Substitutions in a nanobody designed against a NUDIX hydrolase

The target is a NUDIX hydrolase from Micrococcales.

Target sequence: MSPSMVIAAGGIVVRVRAHGPELVLIHRPKYDDWSLPKGKVDPGEGIADAALREVEEETALRCELGDYVGTIVYTDETDSPKRTHYWLMSVVGERDFVPNREIDGRRWVSIDDATALLRRAEDRSLLDVITPAVALP

Starting nanobody: QVQLVESGGGLVQPGGRLRLSCAASGFTFSYNTMQWYRQSPGTERELVAAINYDGSDTDYGDSVKGRFTISRDNAKTTVYLEMNSLKPEDTATYYCSAYRGLRPYWGRGTQVTVSS

Backbone model:
Amino acid sequence: MSPSMVIAAGGIVVRVRAHGPELVLIHRPKYDDWSLPKGKVDPGEGIADAALREVEEETALRCELGDYVGTIVYTDETDSPKRTHYWLMSVVGERDFVPNREIDGRRWVSIDDATALLRRAEDRSLLDVITPAVALP
Amino acid sequence: QVQLVESGGGLVQPGGRLRLSCAASGFTFSYNTMQWYRQSPGTERELVAAINYDGSDTDYGDSVKGRFTISRDNAKTTVYLEMNSLKPEDTATYYCSAYRGLRPYWGRGTQVTVSS
């Protein structure tokens, strides 16, 4: 019997700054890494709804859904395959960010800094999609 | 239909001041970041100022920081640019912009000319 695919959803939360676009990464102390906010889709939940919920849970940012970006597939430490769907998002509300054991940091970073911080090439490839989308006329 | 309509441009002497307005319609204004850009002939558009959905966070281009102030009135669905200590280098067409995700919407622009 093959392992079931775990479905997750997340967001690339973007804002415009004078030096260019920035996006949100979260820090996970267990792995000591910076990553895109994401989490597992709950039973009966729509994948886009899960993306918005997980982003708010992990970043304290309530967002509006933008364009669909794509999926990343990887196998976790339990050999379970995971597929994560990503959307572009913009902030429409914010609560205070409160660190916890799973996520202890939230940072707005430039695309260049995100490229340096994201450990997996697949995650970095999502950034290639957004770079032309932020080009000004 | 998204509409952004700039006003308040004109001819002003160096050291003068102007206030630009951008009236917005056709989208939920209070969900959107708003920006001012400018462009001189032969140059690329440059970001002048940006303001988040509720006005709590702002950002400015280096050449205007300390002289220009962006603000918004969500009840009037309007964004403003207060321009002080104007220089000939500020001469440009000024555009209002709204981003949703990374999708920009643009106004038609208003001309600012700073000259003796």

All structures and binding changes here are computed predictions, not measurements.

Q: Binder Y53 rests on target V91, V92 and G93 and hydrogen-bonds to the E94 backbone, while binder D57 forms salt bridges with target R15 and R17. Is predicted binding preserved, improved or reduced following Y53W+D57N?

A: Greatly reduced, and the model cannot place the binder reliably. Losing the charge that pairs with the arginines is a plausible cause, though the bulkier tryptophan may contribute.

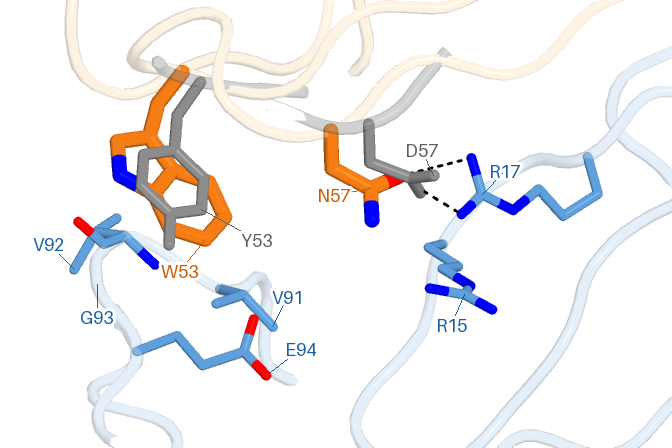
Y53W+D57N near target R15, R17 and V91 to E94, with old side chains gray, new ones orange and target residues blue. These views use one predicted model apiece and draw its polar contacts as dashes; a bond that most other predictions lack is treated as absent in the text.

Q: Y53M+R100Y replaces that same tyrosine and an arginine that grazes target E64. Does it favor or disfavor binding?

A: It is predicted to disfavor binding strongly, leaving no dependable pose. Flexible methionine may cover the target's valines less well than a flat ring, but either substitution could be responsible.

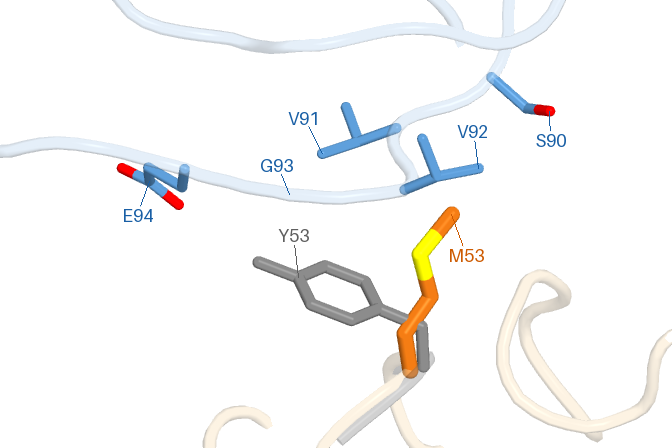
Y53M, laid onto the earlier pose, beside target S90 to E94.

Q: D57W+R100Y+R103N changes the partner of target R15 and R17, the arginine near target E64, and an arginine without steady contact. Would it be a gain or a loss?

A: A large predicted loss, with an uncertain placement. Tryptophan cannot replace the aspartate's salt bridges, which may explain part of it.

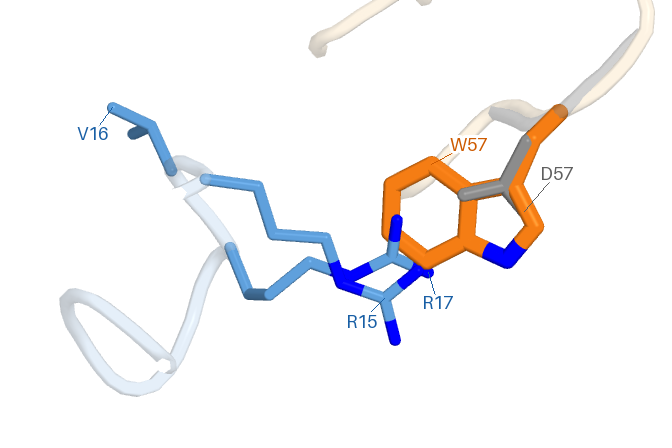
D57W, laid onto the earlier pose, beside target R15, V16 and R17.

Q: Binder D59 lies against target R17 and hydrogen-bonds to the A18 backbone, and binder Y99 leans on target V16. Would D59S+Y99F leave binding unaffected?

A: No, predicted binding drops, and no clear pose emerges. Serine may be too short for the backbone bond, or the tyrosine hydroxyl may matter.

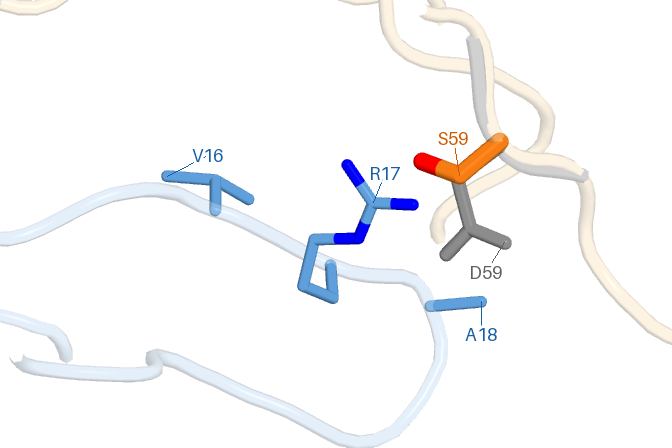
D59S, laid onto the earlier pose, beside target V16, R17 and A18.

Q: T58I+D59N alters that aspartate and its neighbor, which only brushes target R17. What outcome would you anticipate?

A: Essentially no predicted change, so the starting design stays. In a shifted pose, N59 keeps the bond to target A18 and contacts H19, while I58 skims both. Binder T33 gains contacts with target V16 and R17 as binder L47 leaves target R17 and A18. The hydrogen bond at position 59 may matter more than the charge.

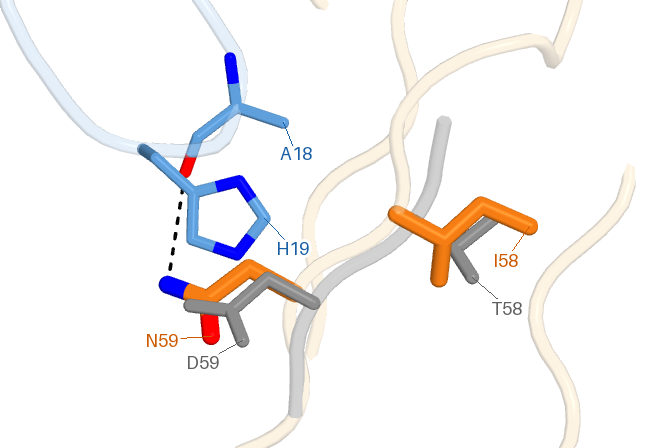
T58I+D59N beside target A18 and H19, with the old binder laid onto the new pose.

Q: Binder Y31 touches target V92, T33 has no steady partner, and Y53 covers target V91 to G93 while bonding to E94. Is Y31H+T33D+Y53F a poorer binder than the best design so far?

A: No, it is predicted to be far better, and becomes the best design so far. H31 and F53 keep their predecessors' packing, although the bond to target E94 goes and binder L102 loses target I130. D33 only grazes target R15, but its charge may suit the nearby arginines. The contacts do not explain so large a gain.

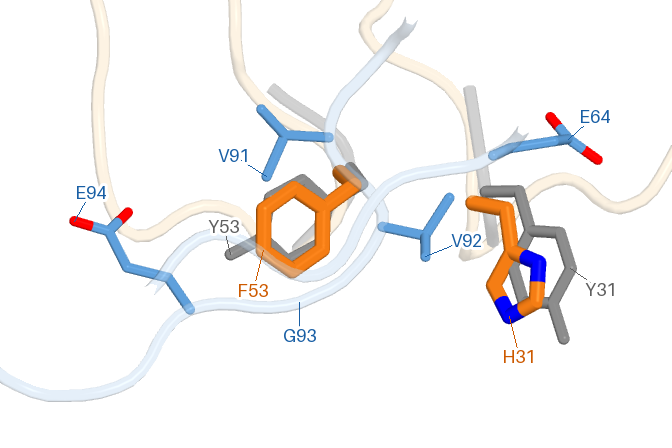
Y31H and Y53F with target E64 and V91 to E94.

Q: In this new design, binder R100 forms a salt bridge with target E64, and D59 still holds target R17 and A18. Does D59T+R100E preserve, improve or reduce binding?

A: It sharply reduces predicted binding, and the pose becomes unreliable. Glutamate probably repels target E64, and threonine may miss the backbone bond.

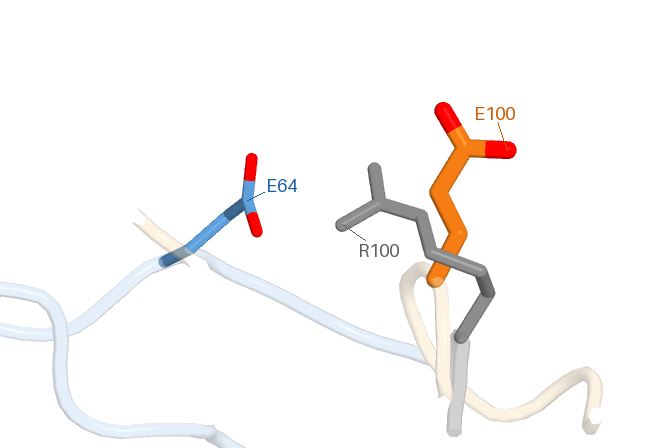
R100E, laid onto the earlier pose, beside target E64.

Q: Binder H31 sits on target V92, while N32, also in CDR1, makes no lasting contact. Does H31G+N32R favor or disfavor binding?

A: Neither, by prediction, so it is not carried forward. G31 scarcely reaches target V91 and V92, but R32 forms a salt bridge with target E64. Binder Q35 and L47 also meet target V16, and the binder's G101 backbone bonds to target S90. These gains may offset the lost ring.

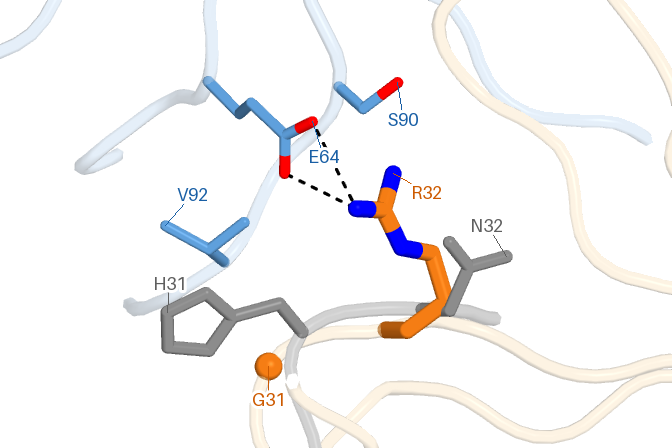
H31G+N32R with target E64, S90 and V92.

Q: Binder D33 lightly touches target R15, and Y99 rests on target V16. Would D33Y+Y99K be a gain or a loss?

A: A heavy predicted loss, without a trustworthy pose. Removing an acid and adding a base probably suits this arginine-bearing stretch of the target poorly, and the ring against V16 is gone too.

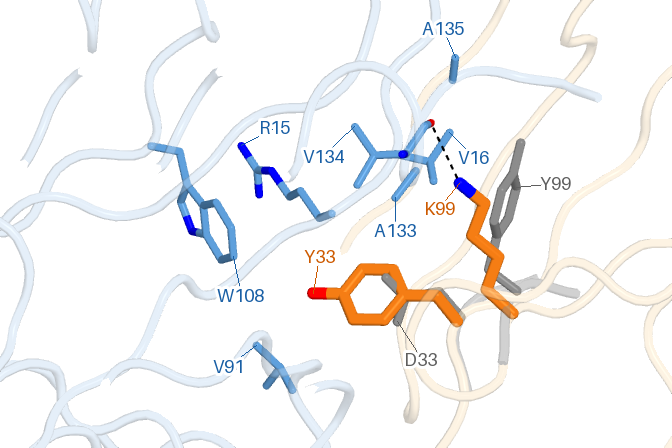
D33Y+Y99K with target residues including R15, V16 and V91.

Q: Binder D57 pairs with target R15 and R17, R100 pairs with target E64, and L102 nestles against target L88, A133 and V134. Is it true that D57Y+R100I+L102F leaves binding unaffected?

A: No, predicted binding falls steeply, and the model finds no convincing placement. Removing the charges from both salt-bridge sites is a likely cause, so the phenylalanine cannot be judged separately.

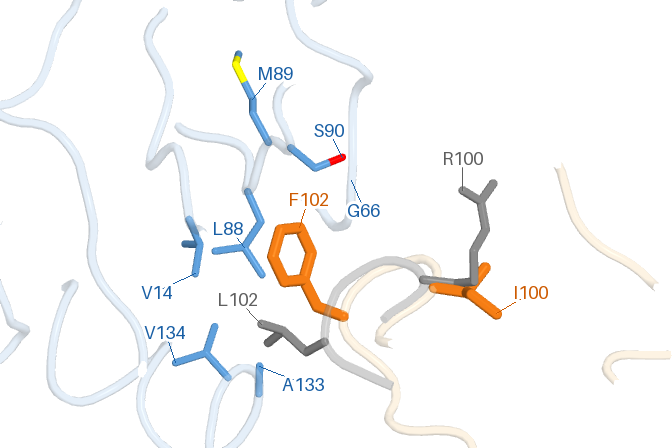
R100I and L102F with target residues including V14, L88, A133 and V134.

Q: D33N+D57G+L102Y replaces both acids near target R15 and that same packed leucine. What would you expect?

A: A steep decline in computed binding, with the pose in doubt. The target's arginines lose two nearby negative charges, and tyrosine may be too large or polar for the leucine's nonpolar site.

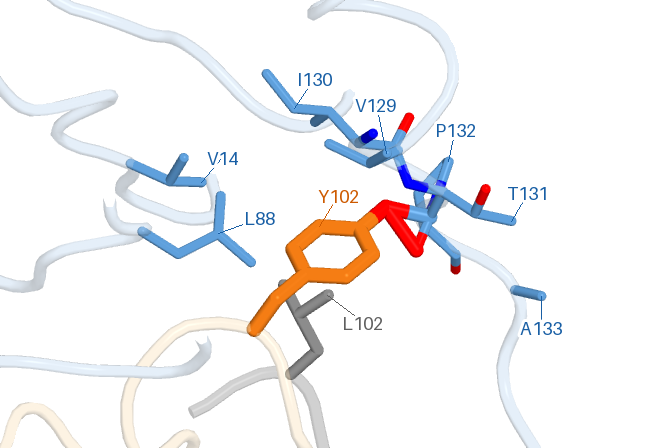
L102Y with target V14, L88 and V129 to A133.

Q: D59F+R100N replaces the residues that bond to target A18 and pair with target E64. Is this variant a poorer binder than the best design so far?

A: Yes, it is predicted to be much poorer, with no settled pose. The likely reason is that phenylalanine's side chain cannot make the hydrogen bond and asparagine cannot make the salt bridge.

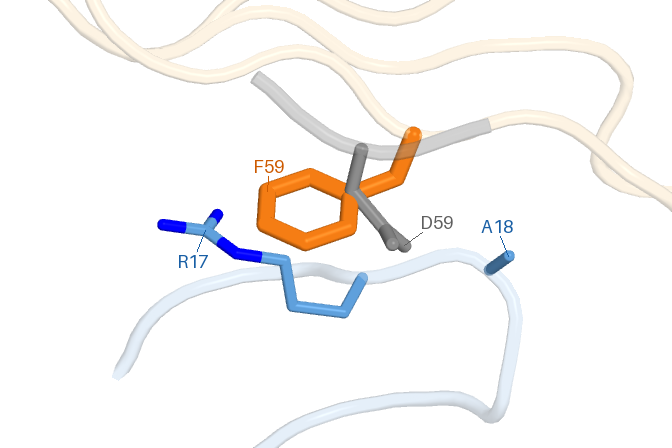
D59F beside target R17 and A18.

Q: In the binder's CDR2, A50 skims target V16 and R17, F53 covers target V91 to G93, and D57 bridges target R15 and R17. Is binding preserved, improved or reduced after A50P+F53N+D57W?

A: Greatly reduced in the model, which cannot position the binder with confidence. Nonpolar packing and charge pairing are probably lost together, and proline may distort the binder's strand.

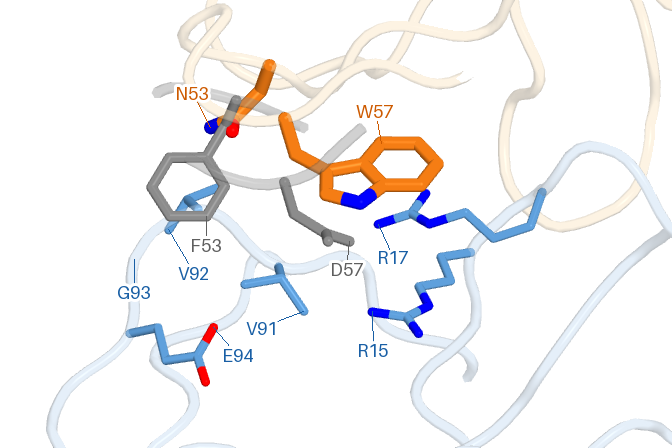
F53N and D57W with target R15, R17 and V91 to E94.

Q: Neither N32 nor G101 of the binder touches the target consistently. Does N32R+G101D favor or disfavor binding?

A: It favors predicted binding, and this variant becomes the best design so far. The pose shifts, with R32 forming a salt bridge to target E64 and a hydrogen bond to S90. D101 lies on target G66, D67 and L88 and bonds to the D67 backbone, despite their like charges. Binder R103 now pairs with target D67, and binder L102 trades contact with target L88 and V134 for a backbone bond to A133. Binder R45 takes over from W106 at target P137. This wider polar network probably explains the gain, though neither substitution is tested alone.

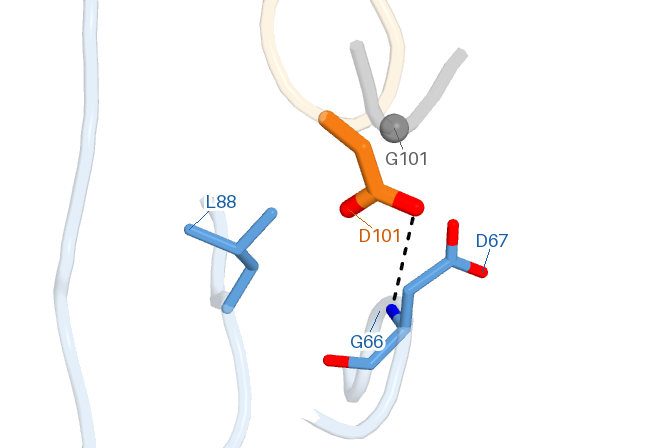
G101D with target G66, D67 and L88.

Q: Binder D57 pairs with target R15 and R17, Y99 touches target V16, and D101 lies along target G66, D67 and L88. Would D57K+Y99E+D101N be a gain or a loss?

A: A large loss, as modelled. K57 finds a salt bridge with target E94 but sits close to target R15 and R106, where repulsion is likely. E99 still touches target V16, and N101 keeps the backbone bond and adds another to target D67. Elsewhere, binder L102 and P104 lose their hold on target A133, and binder R45 leaves target P137. The charge reversal is a leading suspect, but it is not isolated.

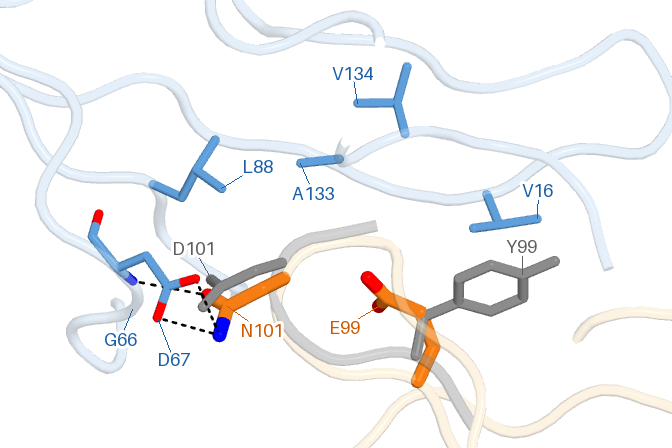
Y99E and D101N with target residues including V16, G66, D67 and L88.

Q: Binder F53 covers target V91 to G93, D101 bonds to the target's D67 backbone, and L102 touches target V14 and P132 while bonding to A133. What would you anticipate from F53Y+D101L+L102I?

A: A large predicted decline. Y53 regains the bond to target E94, L101 meets target G66, L88 and M89, and I102 meets target I130 and A133. However, position 101 loses its hydrogen bond, binder R103 its salt bridge to target D67, and binder W106 its bond to target A135. Nonpolar contact apparently does not make up for these polar links.

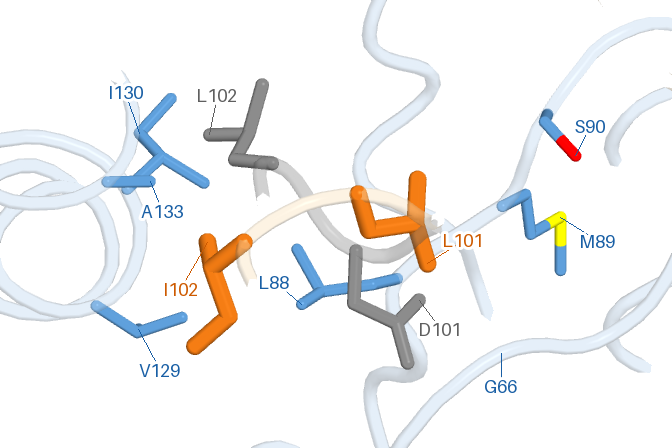
D101L and L102I with target residues including G66, L88, M89, I130 and A133.

The best design overall carries Y31H+N32R+T33D+Y53F+G101D. It is predicted to bind far better than the start, with a confidently modelled interface.

Final sequence: QVQLVESGGGLVQPGGRLRLSCAASGFTFSHRDMQWYRQSPGTERELVAAINFDGSDTDYGDSVKGRFTISRDNAKTTVYLEMNSLKPEDTATYYCSAYRDLRPYWGRGTQVTVSS

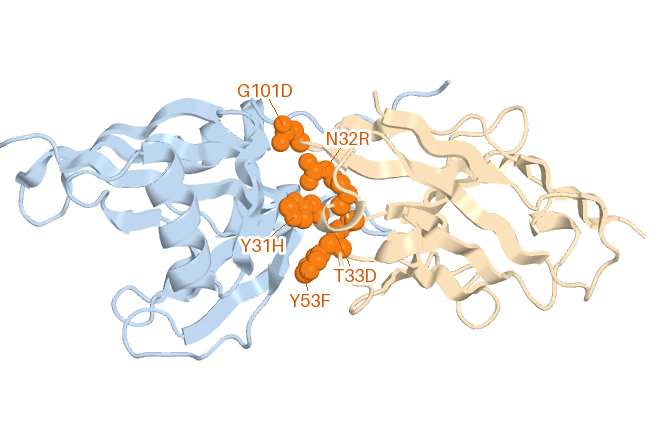
The final complex, with the target pale blue, the binder pale orange and the side chains that differ from the start as orange spheres.

The predictions favor a binder that matches the target's charges region by region. Target R15 and R17 call for acids: aspartate at binder position 57 pairs with both, and aspartate at 33 pairs with R17 in the final design. Position 59 suits aspartate or asparagine, either of which bonds to the target's A18 backbone. Target E64 and D67 call for arginines, supplied at binder positions 32 and 103, with a small hydrogen-bonding side chain such as aspartate at 101 to meet the D67 backbone.

For packing, the predictions favor rings at binder positions 31 and 53, here histidine and phenylalanine, over target V91 to G93. They also favor tyrosine at 99 on target V16 and leucine at 102 beside target V14 and P132, while binder R45, Y95, P104 and W106 cover the target's C-terminal tail.

They disfavor losing the acid at 57, giving up the ring at 53 or 99, leaving target E64 without a positive partner, and exchanging CDR3's polar links for nonpolar bulk. Because every variant combines substitutions, these preferences are inferences from groups of changes.